How do you grip a patch of protein that is greasy in the middle and charged around the rim? Our target, a bacterial four-helix bundle protein, poses that problem: isoleucines and aromatic rings lie among lysine, arginine and glutamate side chains.

Here is the target: MARDFRKIIAWQKADDYVIEVYRLTGKLFPPEERFGLISQIRSAAVSVAANIAEGSGRESLQDFRRFVFQAQGSLSEVEYYLHLANRLGYVKEEEFLRLESERAEVGRTVQGFIYWLDSQIRIGRTS

And here is the starting binder, a 92-residue minibinder: MSKKKKKKSKKKIKKLIKFIKKQKKKVKKFLKDGIISEEEYEDAIMTLEELYYYLIAGGSYGYADEDLDSIINLAKKQLSDKLMPLLNLDDD

The predicted pose of the binder on its target:
Amino acid sequence: MARDFRKIIAWQKADDYVIEVYRLTGKLFPPEERFGLISQIRSAAVSVAANIAEGSGRESLQDFRRFVFQAQGSLSEVEYYLHLANRLGYVKEEEFLRLESERAEVGRTVQGFIYWLDSQIRIGRTS
Amino acid sequence: MSKKKKKKSKKKIKKLIKFIKKQKKKVKKFLKDGIISEEEYEDAIMTLEELYYYLIAGGSYGYADEDLDSIINLAKKQLSDKLMPLLNLDDD
């Protein structure tokens, strides 16, 4: 049975974060980055939520888990892009710390969900 | 975050974990007594278990210096918004 990803806290937090990334990159990043860093960080942020949603449509919890791990990889990409945006002066230190704190919170919810998936796999649940 | 504040926050996390375990028992009873549907049961259990593992992950080694308050606040808000209306049903 496919799970409704909309009910998953990790997905909800990732989805909220995507919106925040879009809003702030549109506000803070220079227009010449539209097809550069803006595109890159938005794509990585979208991939966090998208991978959780994709995994929820998979038949096995093992496949679900694999996609949620890919979401962690995308969070690491966002971490680098935020660092770079700060180093380039697009994002001031205060905003950088806030965005990184929010990214880390998403990461904690994703990690918790992976632990949950592991617990379900351990008891032999298929879906 | 100071060592004393961090110790206090970790106690709050343990308290929330205990509370979650109690609510899981209550949700099971509500299902058995016909107070909630199977869908409501599955949704509640999923939320409770996701928050349990979120709190475990947030209390893990290496995260002590940052957002323990944020971890606690997220868990409390999720419980309040998603579970308490369901778990406070009085069907007598």

Every structure and binding effect I describe is computed, with none measured in a laboratory. Each variant is built on the template, the best design so far, and compared with it. Substitutions are always in the binder.

## L51→K, Y53→L and Y54→H

The way I see it, L51→K, Y53→L and Y54→H together are a large predicted loss for binding. In the template, these helix 2 residues cover the target's I9, G112, Y115, W116, S119, R108 and T109. The variant has no reliable pose, so I cannot apportion blame. We keep the starting design.

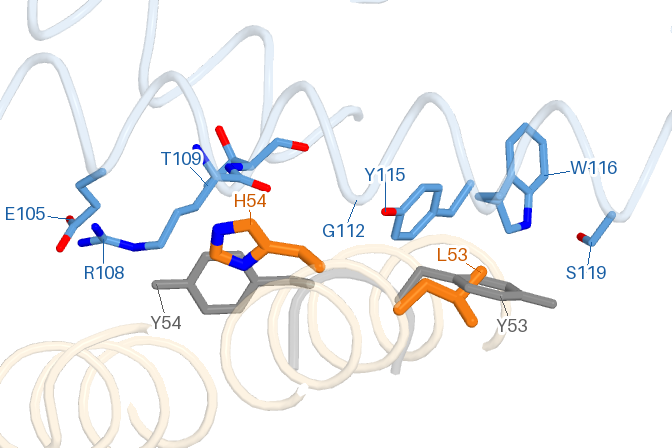
Y54→H and Y53→L overlaid on the template's pose near target R108, T109, Y115 and W116, with old side chains gray, new ones orange and target residues blue. Only one of the repeated predictions is pictured each time, with dashes for its possible hydrogen bonds; the text follows the consensus of the predictions, so the two can differ.

## Y54→Q

Next is Y54→Q alone. Predicted verdict: a greatly impaired binder. Tyrosine lies against the target's R108 and T109, whereas glutamine keeps only T109, and binder L74 loses target E105. I infer that the broad ring supplies packing that a slender amide cannot.

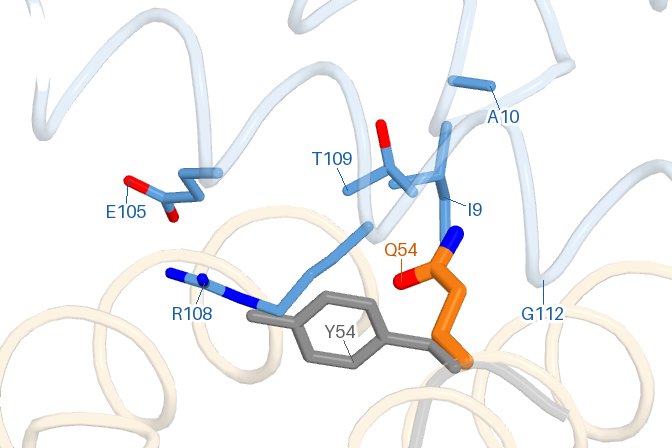
Y54→Q with target E105, R108 and T109.

## D67→W

Relative to the template, D67→W makes a poorer predicted binder. This helix 3 aspartate only grazes target R108. Tryptophan hydrogen-bonds to target S101 and packs against E102 and E105, but contacts shift elsewhere: binder L51 leaves I9, and binder I71 trades R108 for I9. The bulky ring may gain its contacts by disturbing the wider fit.

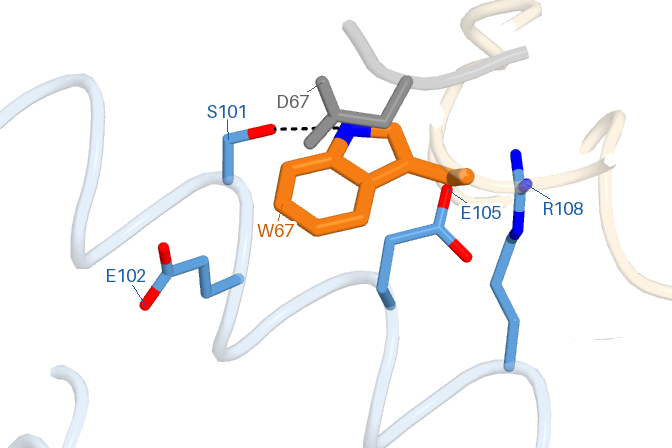
D67→W with target S101, E102, E105 and R108, the old binder overlaid on the new pose.

## D67→N

With D67→N, the binder is expected to hold the target about as before. Asparagine, similar in size but neutral, rests against target R108. The negative charge seems dispensable here, and the template stays.

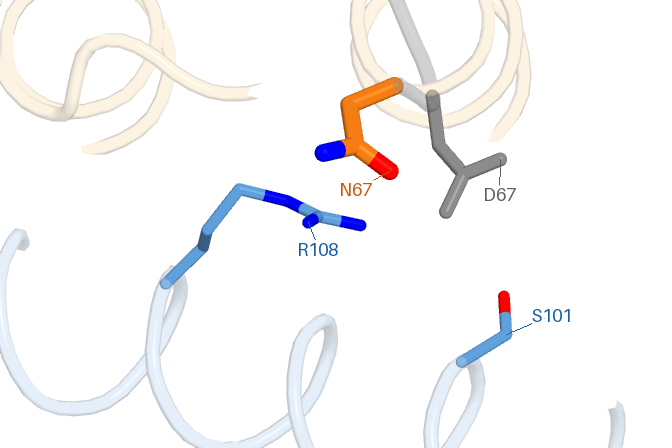
D67→N with target S101 and R108.

## D43→S

To my eye, D43→S is a predicted loss for binding. The helix 2 aspartate forms a salt bridge with target K7, which the short, neutral serine scarcely reaches. Losing that charge pair probably outweighs a new contact between binder M46 and target I8.

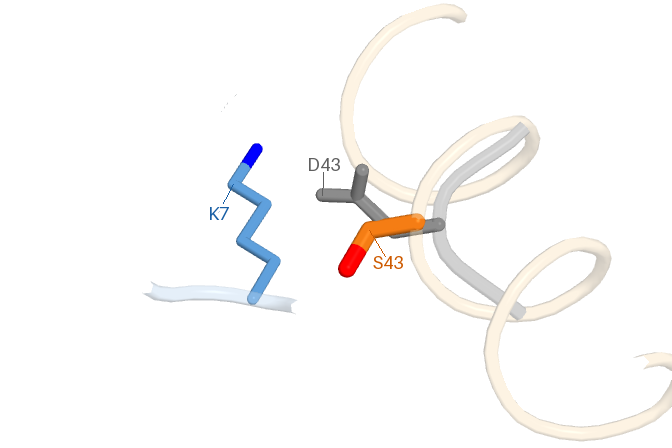
D43→S with target K7.

## I56→Y

For I56→Y, the computed verdict is an equivalent binder. Isoleucine at this helix 2 position has no lasting target contact, while tyrosine packs against target Y115. An added contact need not bring an advantage, and we keep isoleucine.

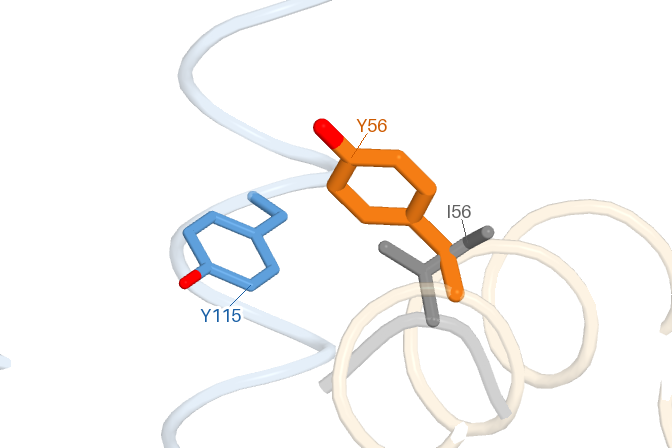
I56→Y with target Y115.

## E49→I, Y54→S and I71→Y

Against the template, E49→I, Y54→S and I71→Y make a far poorer predicted binder. In the template, E49 hydrogen-bonds to target W116, and Y54 and I71 both lean on target R108. No dependable pose emerges. Removing the ring at 54 might suffice, but the substitutions are confounded.

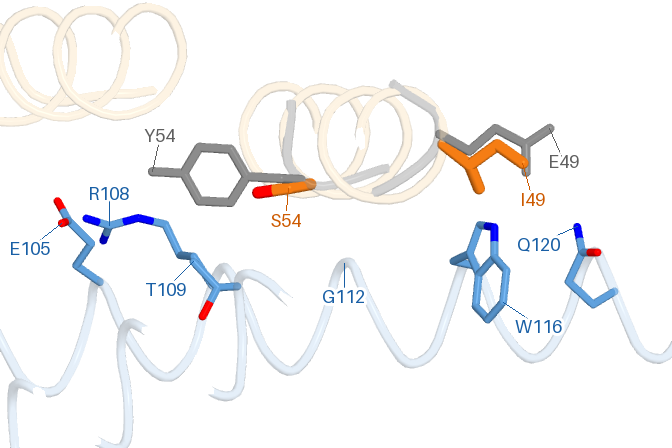
Y54→S and E49→I overlaid on the template's pose near target R108, T109 and W116.

## Y53→K, Y54→Q and D67→E

Once Y53→K, Y54→Q and D67→E are made, the modelled grip is much looser, with no trustworthy pose. Y54→Q was already costly alone. Lysine also brings a charge to where Y53 meets the target's Y115 and W116, though its share is unknown, as is that of the longer acid at 67.

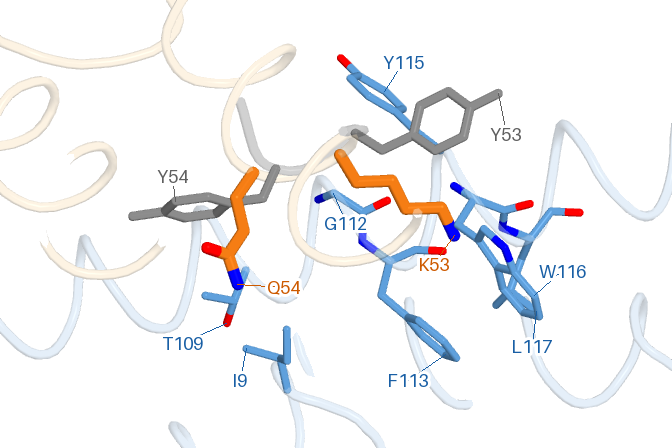
Y53→K and Y54→Q overlaid on the template's pose near target T109, G112, Y115 and W116.

## M46→V, S70→H and I71→W

I read M46→V, S70→H and I71→W as a large predicted loss. The original residues meet the target's F113 and W116, E105, and R108, respectively. Valine may fall short, or the new rings may crowd helix 3 against the target. Without a credible pose, I cannot tell.

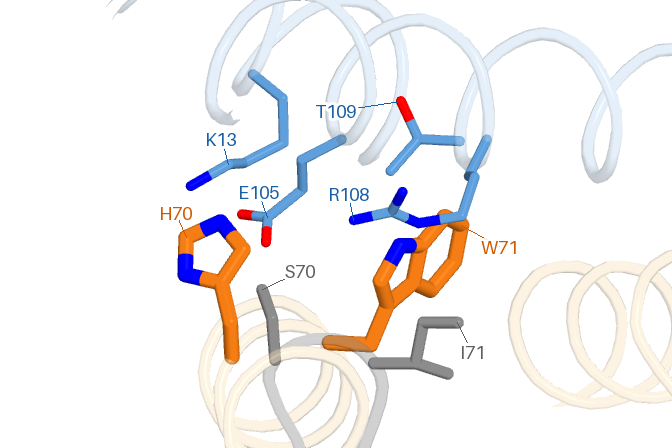
I71→W and S70→H overlaid on the template's pose near target K13, E105 and R108.

## Y54→K

Now Y54→K. Predicted verdict: a severely impaired binder, without a convincing pose. Lysine would put a positive charge beside target R108, but neutral glutamine also fared badly. The missing ring is therefore the likelier shared cause.

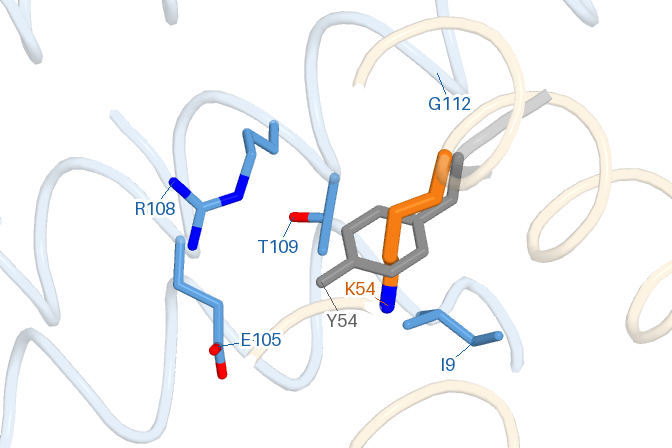
Y54→K overlaid on the template's pose near target E105, R108 and T109.

## E50→A

Compared with the template, E50→A gives a much poorer predicted binder. This helix 2 glutamate packs against the target's I8, I9 and F113 and hydrogen-bonds to the backbone of I9 and A10. Alanine has neither the reach nor the polar tip, which plausibly explains why no pose is predicted with confidence.

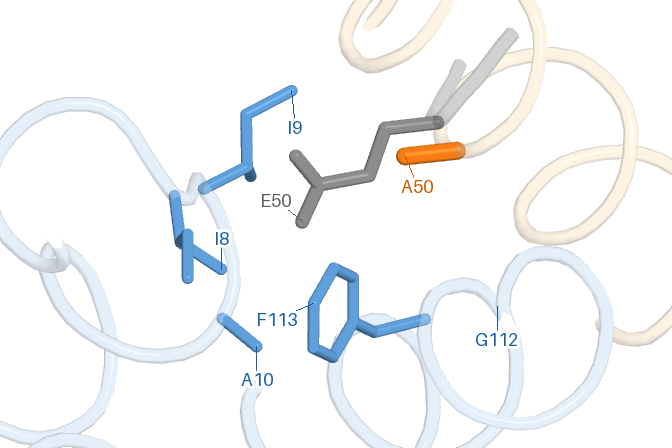
E50→A with target I8, I9, A10 and F113.

## Y54→H, S70→K and K82→L

With Y54→H, S70→K and K82→L in place, predicted binding is far weaker. Histidine keeps the target's R108 and T109 and hydrogen-bonds to E105. However, position 70 loses its hydrogen bond to target E105, position 82 loses its own to Q12, and binder E39, M46 and L51 shed contacts too. No single substitution can be blamed, and the starting design is still our template.

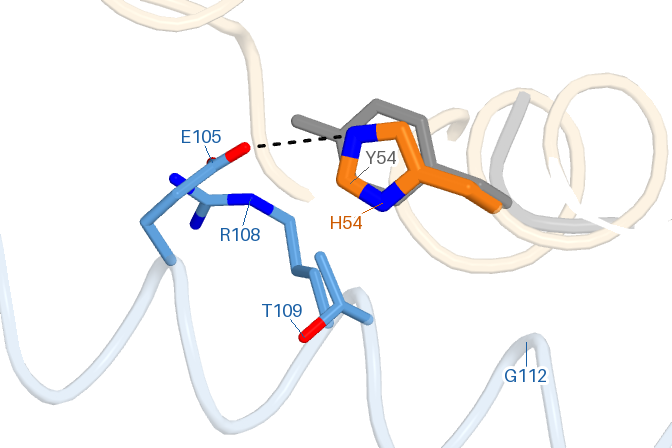
Y54→H with target E105, R108 and T109.

## G58→S

As I see it, G58→S is a predicted gain for binding. Glycine makes no sustained contact and serine merely brushes target R108, while binder I56 now packs against target Y115. The direct contact explains little; perhaps replacing a flexible glycine steadies helix 2. This variant becomes the template.

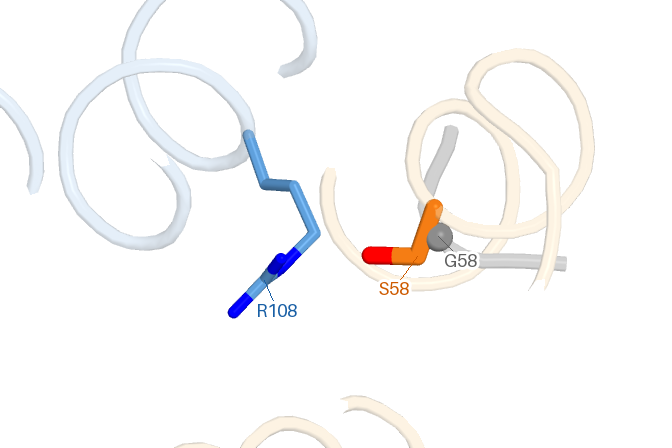
G58→S with target R108.

## M46→F, E50→Q and Y53→F

For M46→F, E50→Q and Y53→F, the computed verdict is an improved binder. Phenylalanine at 46 keeps the target's F113 and W116 and extends to M1, A2, K7 and I8. Q50 hydrogen-bonds to the target backbone at K7 and I9, so that role does not require a charge. F53 retains tyrosine's packing without the hydrogen bond to target S119.

Elsewhere, binder Y54 gains packing on target E105, and binder E39 loses its salt bridge to K7. The wider reach of F46 is a tempting explanation, but the credit belongs to the set, and all three enter the template.

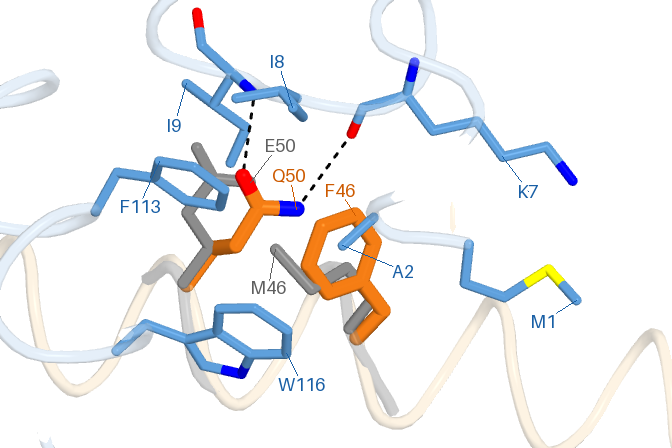
E50→Q and M46→F with target M1, K7, I8, I9, F113 and W116.

## K6→I, K15→G and S60→N

Relative to this template, K6→I, K15→G and S60→N make an equivalent predicted binder. Positions 6 and 15, in helix 1, stay clear of the target, and either residue at 60 just skims target Y115. The interface hardly notices, and none is carried forward.

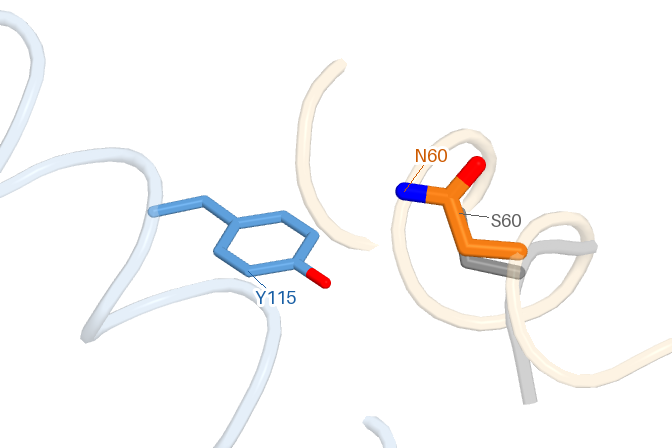
S60→N with target Y115.

## F46→M, F53→Y and A57→P

After F46→M, F53→Y and A57→P, the binder is expected to hold more loosely. Methionine keeps only the target's M1 and W116, and tyrosine packs much as phenylalanine did. Proline gives up target Q111 and may distort helix 2, where Y54 loses target E105 and I56 loses Y115. With proline present, this is no clean test of the two reversions, and the template stands.

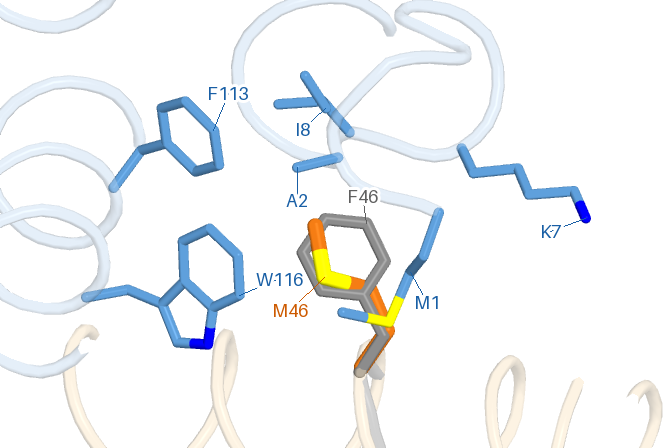
F46→M with target M1, K7, I8, F113 and W116.

## What this target wants

The best design carries M46→F, E50→Q, Y53→F and G58→S, and has a confident modelled interface with predicted binding far better than at the start: MSKKKKKKSKKKIKKLIKFIKKQKKKVKKFLKDGIISEEEYEDAIFTLEQLYFYLIASGSYGYADEDLDSIINLAKKQLSDKLMPLLNLDDD

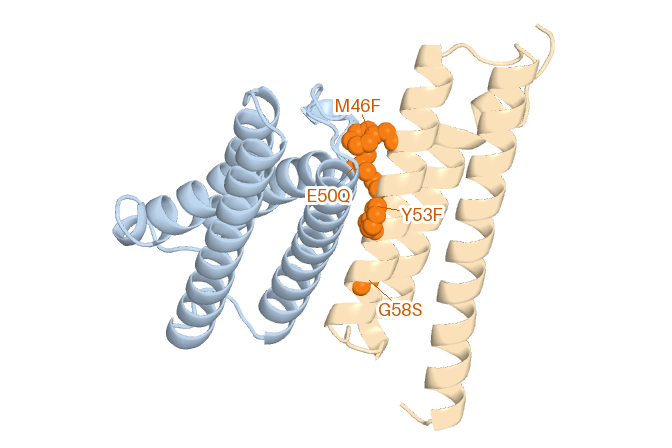
The whole final complex, with the target pale blue, the binder pale orange and side chains that differ from the start as orange spheres.

The predictions favor an interface carried by binder helix 2. They want tyrosine at 54, against the target's E105, R108 and T109, and a long polar side chain at 50, glutamate or glutamine, reaching the target backbone around I9. Aspartate at 43 pairs with target K7, and serine is preferred to glycine at 58. On the evidence of combined substitutions, they also favor phenylalanine at 46, across the target's I8, F113 and W116, and an aromatic ring at 53, against Y115 and W116. Helix 3 adds support, with I71 on target R108 and L74 on K13 and E105.

The predictions argue against glutamine or lysine at 54, against shortening 43 or 50, against tryptophan at 67 and, less certainly, against proline at 57.